# Designing a minibinder against a Pyrobaculum ring nuclease-like protein

How can a small protein grip a surface where an exposed β-strand and hydrophobic side chains lie among arginines and acids? Any polar group it buries gives up water and needs a new partner. This is the problem posed by the CRISPR system ring nuclease SSO1393-like domain-containing protein from Pyrobaculum. All structures and binding effects here are computed rather than measured, and may be mistaken.

Target sequence: MTYLLAAAGLTILRKMGVDNPAGLVAARLDKYGDRCPQPSQVPELHAAEVLGGRLGARVGLELVATDTPESVAAARLILLCARVSGAAEPLGFYTVKRFAPGDYQGVAEFLRLAVERLRAAGGGYVSITSGFNLQVVYLALAGWLAGAKVIYVDEGGNLFEVPHVEICRLPHELGGAAAEGDQ

Starting binder, 63 residues: MLKKIFKKLLLKKIVKNRKKPFDIEVIDLGVLYIVEGNISYPIFDSKEEVKEFLEEVKRELKK

Predicted complex (target, then binder):
């Protein structure tokens, strides 16, 4: 099964009309399955479905989510709706701390975890179709560091592979343990 | 195969951190987490799979 790592964005919350995401973090979600949007309306599912169609097989989807109630609720709903629609095989999600500009420790941890997941899966794909802007940048870097392919899928379902970039050294402020020491 | 890999990775982290407080929470799609600041939530396909995983955790923690 091909592995796809994507950052969980918040689009699914708007599409499903979720007013109180904090109430969904620990709640049972089985009742929400009938309310799932079409996969093409949810960037994480859209990318997974289009990639699966290109490869001729459903992909395994893992999400990285910020440790906020809204991002966790979104990740849970995306994985539920992946199961309901069959757009992808839901693998799970993991959380990262929100990081602000200049939080080099948060960036280093985000990068380290993403590379760990890609390497544990034996490579695969990273989608930059969804997620927050800073996460997208470092998720692409993690993909290239781990030898994974980086993809973007537009609203029309066109899949673009972002050219492979060999990353030989990270800036000191990004915590080079993910690039230099964890191998 | 991927699900097994990520469940094994989570099990290894639970065992390595056995002397620290941690919580295991199960939701309809499977929810597990550890108290180290990087929390993983693998998907289980059934309550039976969750039970088998928790039994494996108990066995490994006894070693």
């Amino acid at each position: 099964m091909t592995y796809l790592l994507a950052a969980a964005g918040l689009t699914i919350l708007r599409k499903m009309g979720v007013d109180n995401p904090a109430g969904l973090v620990a709640a049972r979600l089985d009742k929400y399955g009938d309310r799932c949007p079409q996969p093409s309306q949810v960037p994480e599912l859209h990318a997974a479905e289009v990639l699966g169609g290109r490869l001729g097989a459903r992909v395994g989807l893992e999400l990285v989510a910020t440790d906020t109630p809204e991002s966790v609720a979104a990740a849970r709903l995306i994985l539920l709706c992946a199961r309901v629609s069959g757009a992808a095989e839901p693998l799970g999600f993991y959380t990262v701390k929100r990081f602000a500009p200049g939080d080099y420790q948060g960036v280093a941890e985000f990068l380290r975890l993403a590379v760990e997941r890609l390497r544990a899966a034996g490579g695969g794909y990273v989608s930059i179709t969804s997620g927050f802007n800073l996460q997208v940048v470092y998720l692409a870097l993690a993909g290239w560091l781990a030898g994974a392919k980086v993809i973007y899928v537009d609203e029309g379902g066109n899949l673009f592979e972002v050219p492979h970039v060999e990353i030989c050294r990270l800036p000191h402020e990004l915590g080079g343990a993910a690039a230099e020491g964890d191998q | 195969m991927l699900k097994k890999i990520f469940k094994k990775l989570l099990l290894k982290k639970i065992v390595k951190n056995r002397k620290k407080p941690f919580d295991i929470e199960v939701i309809d799609l499977g929810v597990l987490y550890i108290v180290e600041g990087n929390i993983s939530y693998p998907i289980f396909d059934s309550k039976e799979e969750v039970k088998e995983f928790l039994e494996e955790v108990k066995r490994e923690l006894k070693k």

The binder's first helix lies against target Met1, Tyr3 and Leu91, while its third strand pairs with the target's backbone from Leu91 to Thr95. Each trial makes substitutions in the reference, the best binder so far.

## The first helix and third strand

Q: Classify the Phe6→Tyr, Ile43→Ala variant as affinity-enhancing, affinity-reducing or neutral.

A: Neutral, by prediction, so the reference stands. In the helix, binder Tyr6 keeps phenylalanine's contacts with target Tyr3 and Glu62, trades Arg117 for Leu91, and hydrogen-bonds to Glu62. In the strand, binder Ala43 keeps the backbone bond to target Leu91 but gives up isoleucine's packing against Leu79 and Pro90 through Gly92. The effects may cancel, or both may be small.

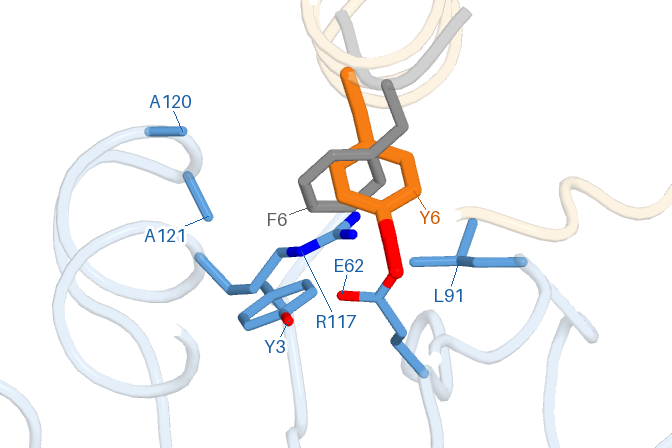
Phe6→Tyr near target Tyr3, Glu62, Leu91 and Arg117, with the old side chain gray, the new one orange and target residues blue. Throughout, dashed lines are the polar contacts of just the one model drawn; some don't hold up in repeat predictions, and the text doesn't count them.

## The first strand and adjoining loop

Q: Where does the Glu25→Pro variant land relative to the reference?

A: Far below it in predicted binding. Binder Glu25, in the first strand, only grazes target Ala26, yet the variant cannot be placed reliably. Proline lacks an amide hydrogen and restricts the backbone, so it probably disturbs the binder's own sheet.

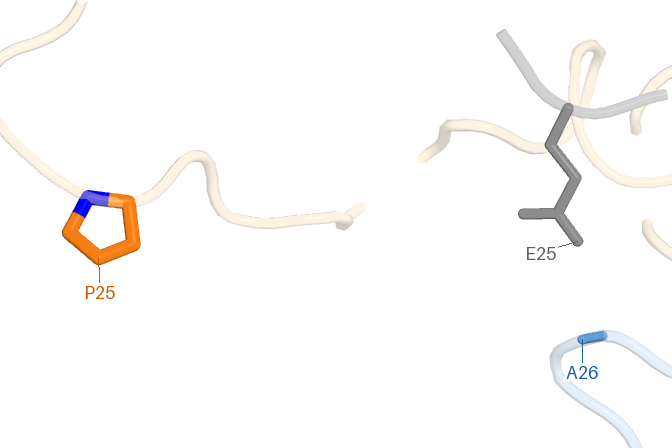
Glu25→Pro laid onto the reference pose, beside target Ala26.

Q: What is Asp28→Trp likely to do to binding?

A: Likely diminish it. Binder Asp28, in a loop, forms a salt bridge with target Arg28, despite the like charge of nearby Asp30. With tryptophan, no dependable pose emerges. A bulky, neutral ring plausibly suits this charged patch less than a small acid does.

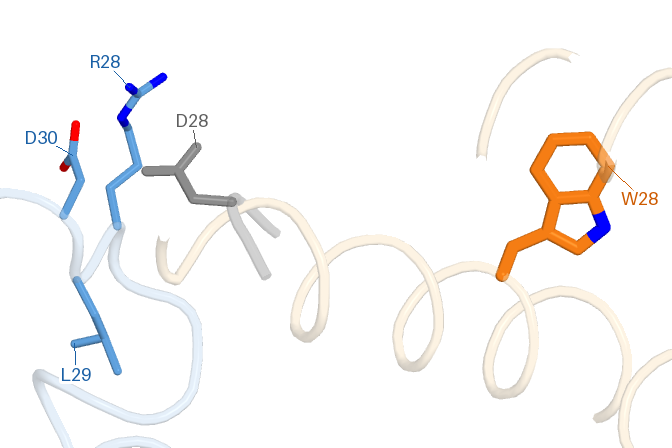
Asp28→Trp laid onto the reference pose, near target Arg28, Leu29 and Asp30.

Q: Is the Asp28→Gln, Ser40→Ile variant an upgrade or a downgrade?

A: A large predicted downgrade. Glutamine removes the charge that pairs with target Arg28. Isoleucine enlarges a third-strand residue that only brushes target Phe93, Tyr94 and Arg117. The pose is uncertain, and either substitution could be responsible.

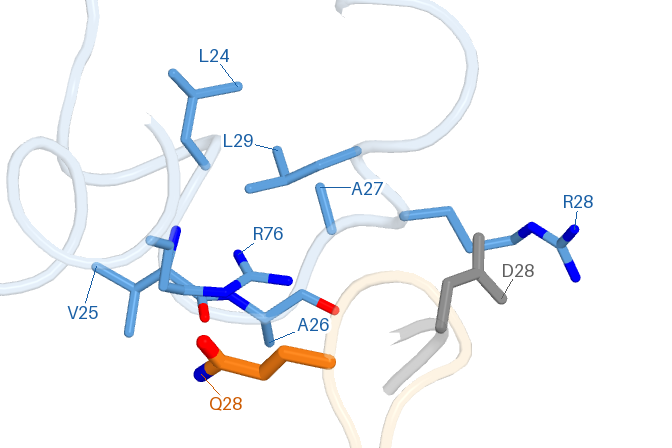
Asp28→Gln laid onto the reference pose, near target Arg28, Leu29 and Arg76.

Q: Quick check on Asp23→Lys: gain, loss or wash?

A: A large predicted gain, and the variant becomes the reference. Neither side chain at this first-strand position makes lasting contact with the target. Elsewhere, binder Asp28 switches its salt bridge from target Arg28 to Arg76, and binder Ile39 settles against target Val72 and Phe93. Binder Lys13 and Asp45 lose their bridges to target Glu116 and Arg83. The charge reversal may act indirectly, but the contacts do not show how.

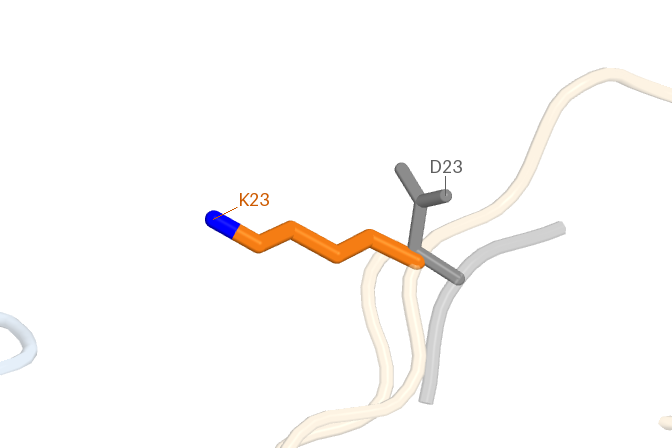
Asp23→Lys, with no target residue close enough to be drawn.

## The strand edge and helix tip

Q: Explain what Ile39→Asn does to binding.

A: It is predicted to impair binding severely. Binder Ile39, in the third strand, rests against target Val72, Phe93 and Thr95 and hydrogen-bonds to Thr95 through its backbone. Asparagine makes only glancing contact, the pose shifts, and even the backbone bond from binder Ile43 to target Leu91 disappears. A polar amide seems a poor cover for this hydrophobic patch.

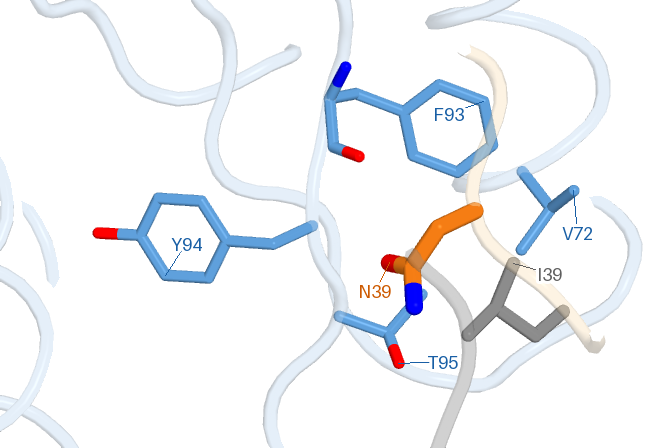
Ile39→Asn near target Val72, Phe93, Tyr94 and Thr95.

Q: Is Leu2→Ser affinity-enhancing, affinity-reducing or neutral?

A: Strongly affinity-reducing, by prediction. At the start of the helix, binder Leu2 nestles among target Met1, Tyr3 and Ala121. The serine variant finds no convincing placement, probably because a short, polar side chain cannot replace that hydrophobic contact.

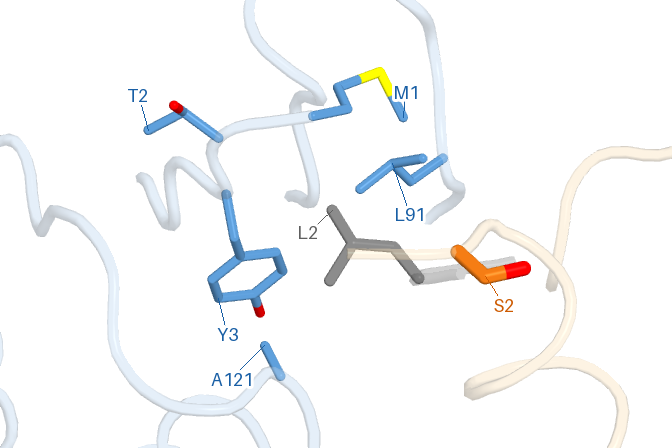
Leu2→Ser near target Met1, Tyr3, Leu91 and Ala121.

Q: Where does the Leu2→Arg, Asp28→His variant land against the reference?

A: Far below it, as modelled. Binder Arg2 keeps none of leucine's contacts, as might be expected of a charge at a hydrophobic site. Binder His28 loses aspartate's bridge to target Arg76 and its hydrogen bond to the target's Leu29 backbone, merely skimming Arg28, Asp30 and Arg83. Both changes could contribute.

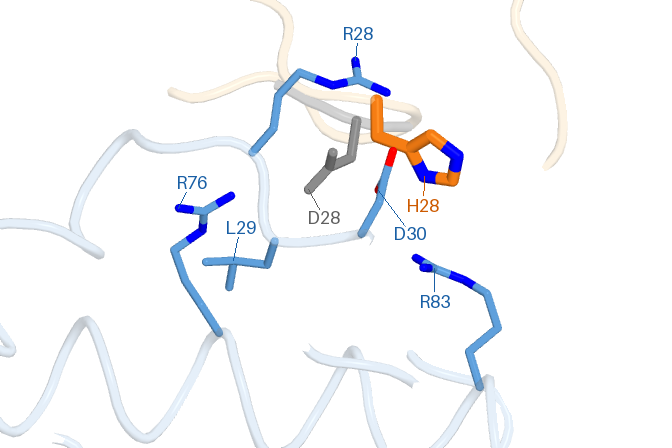
Asp28→His near target Arg28, Leu29, Asp30, Arg76 and Arg83.

Q: What is Ile39→Gln likely to do to binding?

A: Likely diminish it greatly. No trustworthy pose remains once binder Ile39 is replaced. Glutamine reaches farther than asparagine but fares poorly too, suggesting that target Val72 and Phe93 favor a nonpolar partner. Isoleucine's preference for strands may also matter.

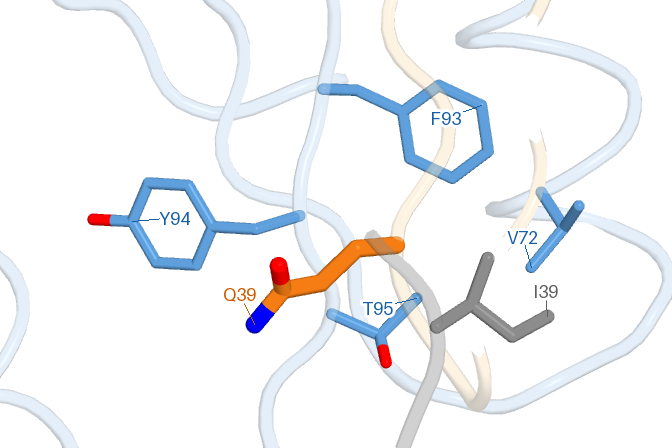
Ile39→Gln laid onto the reference pose, near target Val72, Phe93 and Thr95.

Q: Is the Leu2→Phe, Ile27→Gln variant an upgrade or a downgrade?

A: A steep downgrade in predicted binding. Binder Phe2 keeps leucine's partners and adds target Thr2 and Leu91. In the first strand, binder Gln27 exchanges packing against target Ala26 and Arg28 for hydrogen bonds to the Ala26 backbone and Arg76. Binder Asp28 returns to target Arg28, releasing Arg76 and Leu29. Added contacts need not mean a better fit, though neither substitution can be singled out.

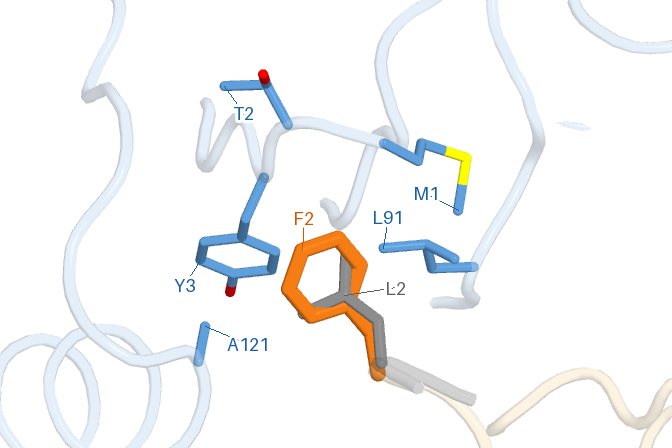
Leu2→Phe near target Met1, Thr2, Tyr3, Leu91 and Ala121.

## The paired strands and neighboring target helix

Q: Ile43→Val: gain, loss or wash?

A: A predicted gain, and the reference now carries Lys23 and Val43. Valine keeps the third strand's contacts with target Pro90, Leu91 and Gly92, including the backbone bond, but no longer reaches Leu79. The backbone of binder Phe44 gains a hydrogen bond to target Arg83. Trimming one carbon may let the strand seat more comfortably.

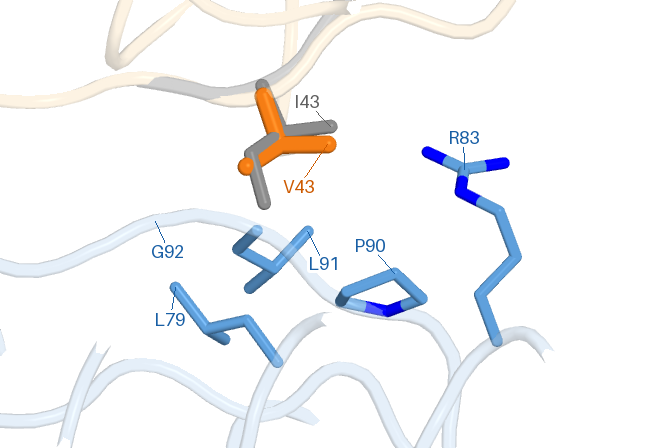
Ile43→Val near target Leu79, Arg83, Pro90, Leu91 and Gly92.

Q: Explain what Val43→Trp does to binding.

A: It greatly impairs modelled binding. Binder Trp43 retains the backbone bond and the Pro90 contact, but trades packing against target Leu91 and Gly92 for Leu79, Leu80 and Arg83 in the helix. Binder Phe44 loses its bond to Arg83, and binder Asp28 lets go of target Arg28 and Leu29. The ring is probably too large to fit without displacing its neighbors.

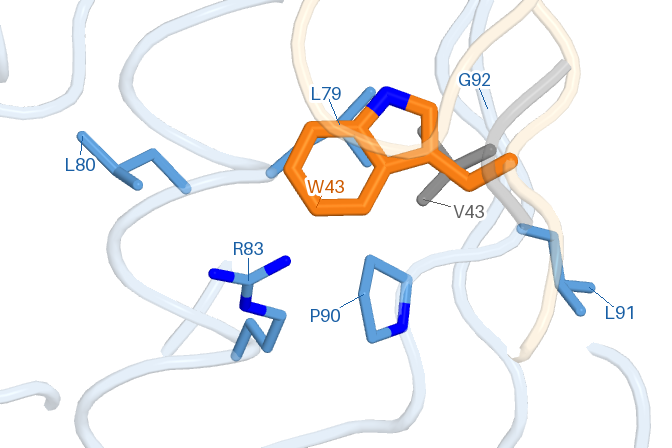
Val43→Trp near target Leu79, Leu80, Arg83 and Pro90.

Q: Classify the Asn38→Ala, Tyr41→Thr variant as affinity-enhancing, affinity-reducing or neutral.

A: Strongly affinity-reducing, according to the prediction. Both positions lie in the third strand. Binder Ala38 loses asparagine's faint contact with target Thr95, while binder Thr41 retains tyrosine's backbone bond and contact with target Phe93. Binder Asp28 detaches from target Arg28, Leu29 and Arg76. The missing ring may matter, but this pair does not isolate it.

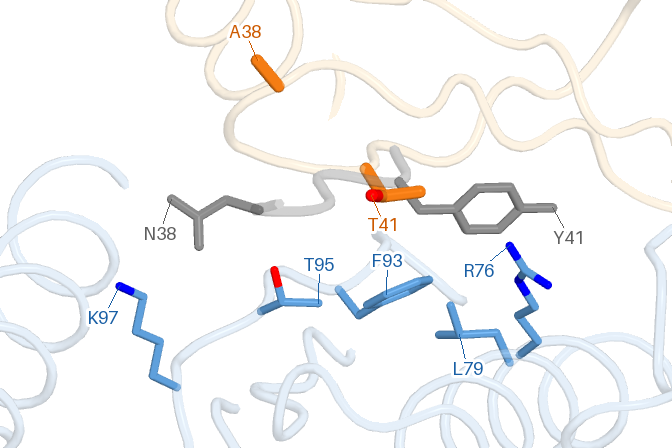
Tyr41→Thr and Asn38→Ala near target Arg76, Leu79, Phe93 and Thr95.

Q: Where does Tyr41→Gln land relative to the reference?

A: Far below it in computed binding. Binder Gln41 preserves the backbone bond and contact with target Phe93 and adds a hydrogen bond to Arg76, but binder Asp28 again leaves target Arg28 and Leu29. Together with the threonine result, this suggests that tyrosine's broad ring supports the interface in a way smaller polar side chains cannot.

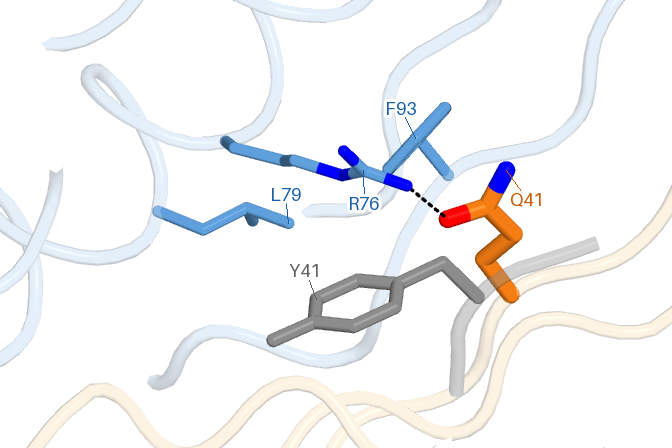
Tyr41→Gln near target Arg76, Leu79 and Phe93.

Q: What is the Leu32→Asn, Pro42→Val pair likely to do to binding?

A: Likely enhance it, and the variant becomes the reference. In the second strand, binder Leu32 has no consistent target partner, whereas asparagine hydrogen-bonds to target Arg76. Binder Val42, like proline, only skirts target Leu91 and Gly92, but its amide hydrogen may steady the third strand. Either could supply the benefit, which comes despite the loss of the binder's Asp28 bridge to target Arg76, Phe44 bond to Arg83 and Val43 contact with Gly92.

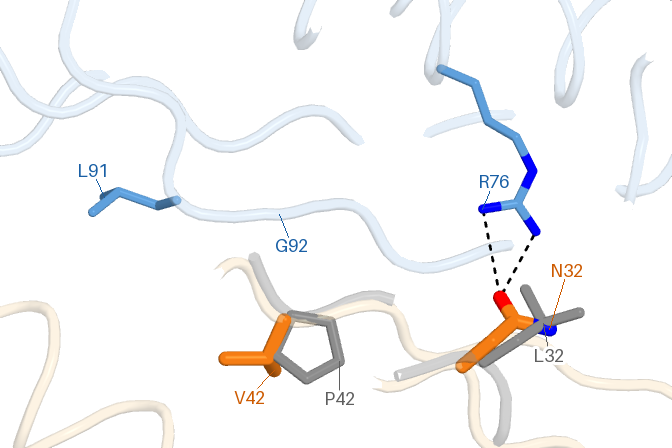
Pro42→Val and Leu32→Asn near target Arg76, Leu91 and Gly92.

## What the target wants

The best design carries Asp23→Lys, Leu32→Asn, Pro42→Val and Ile43→Val. Its modelled interface is confident, and it is predicted to bind far better than the starting binder.

Final binder: MLKKIFKKLLLKKIVKNRKKPFKIEVIDLGVNYIVEGNISYVVFDSKEEVKEFLEEVKRELKK

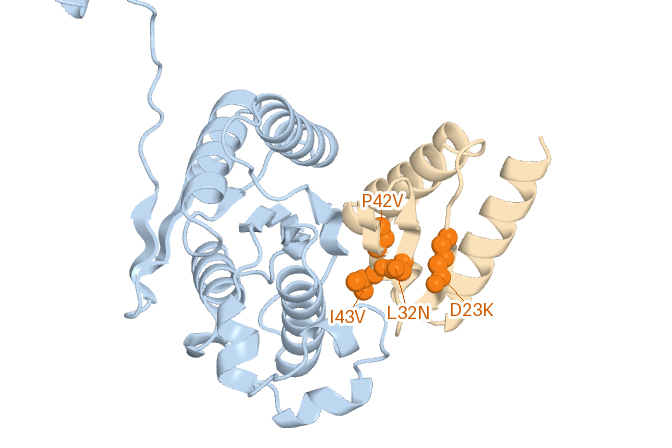
The whole final complex, with the target pale blue, the binder pale orange and side chains that differ from the start as orange spheres.

The predictions favor a binder strand whose positions 39, 41 and 43 pair with target Thr95, Phe93 and Leu91. They favor hydrophobic isoleucine at 39, aromatic tyrosine at 41 and compact valine at 43. In the binder's helix, Leu2 and Phe6 cover the patch around target Tyr3 and Leu91, while Lys3 pairs with target Glu89.

On the charged flank, they favor keeping binder Asp28, although its partners vary between designs. They also favor lysine at binder position 23, for unclear reasons, and Asn32 together with Val42, the asparagine meeting target Arg76.

The modelled results argue against polar replacements at binder positions 2, 39 and 41, tryptophan at 28 or 43, and proline at 25. An extra hydrogen bond or a wider contact does not by itself improve predicted binding; what happens to the rest of the interface matters too.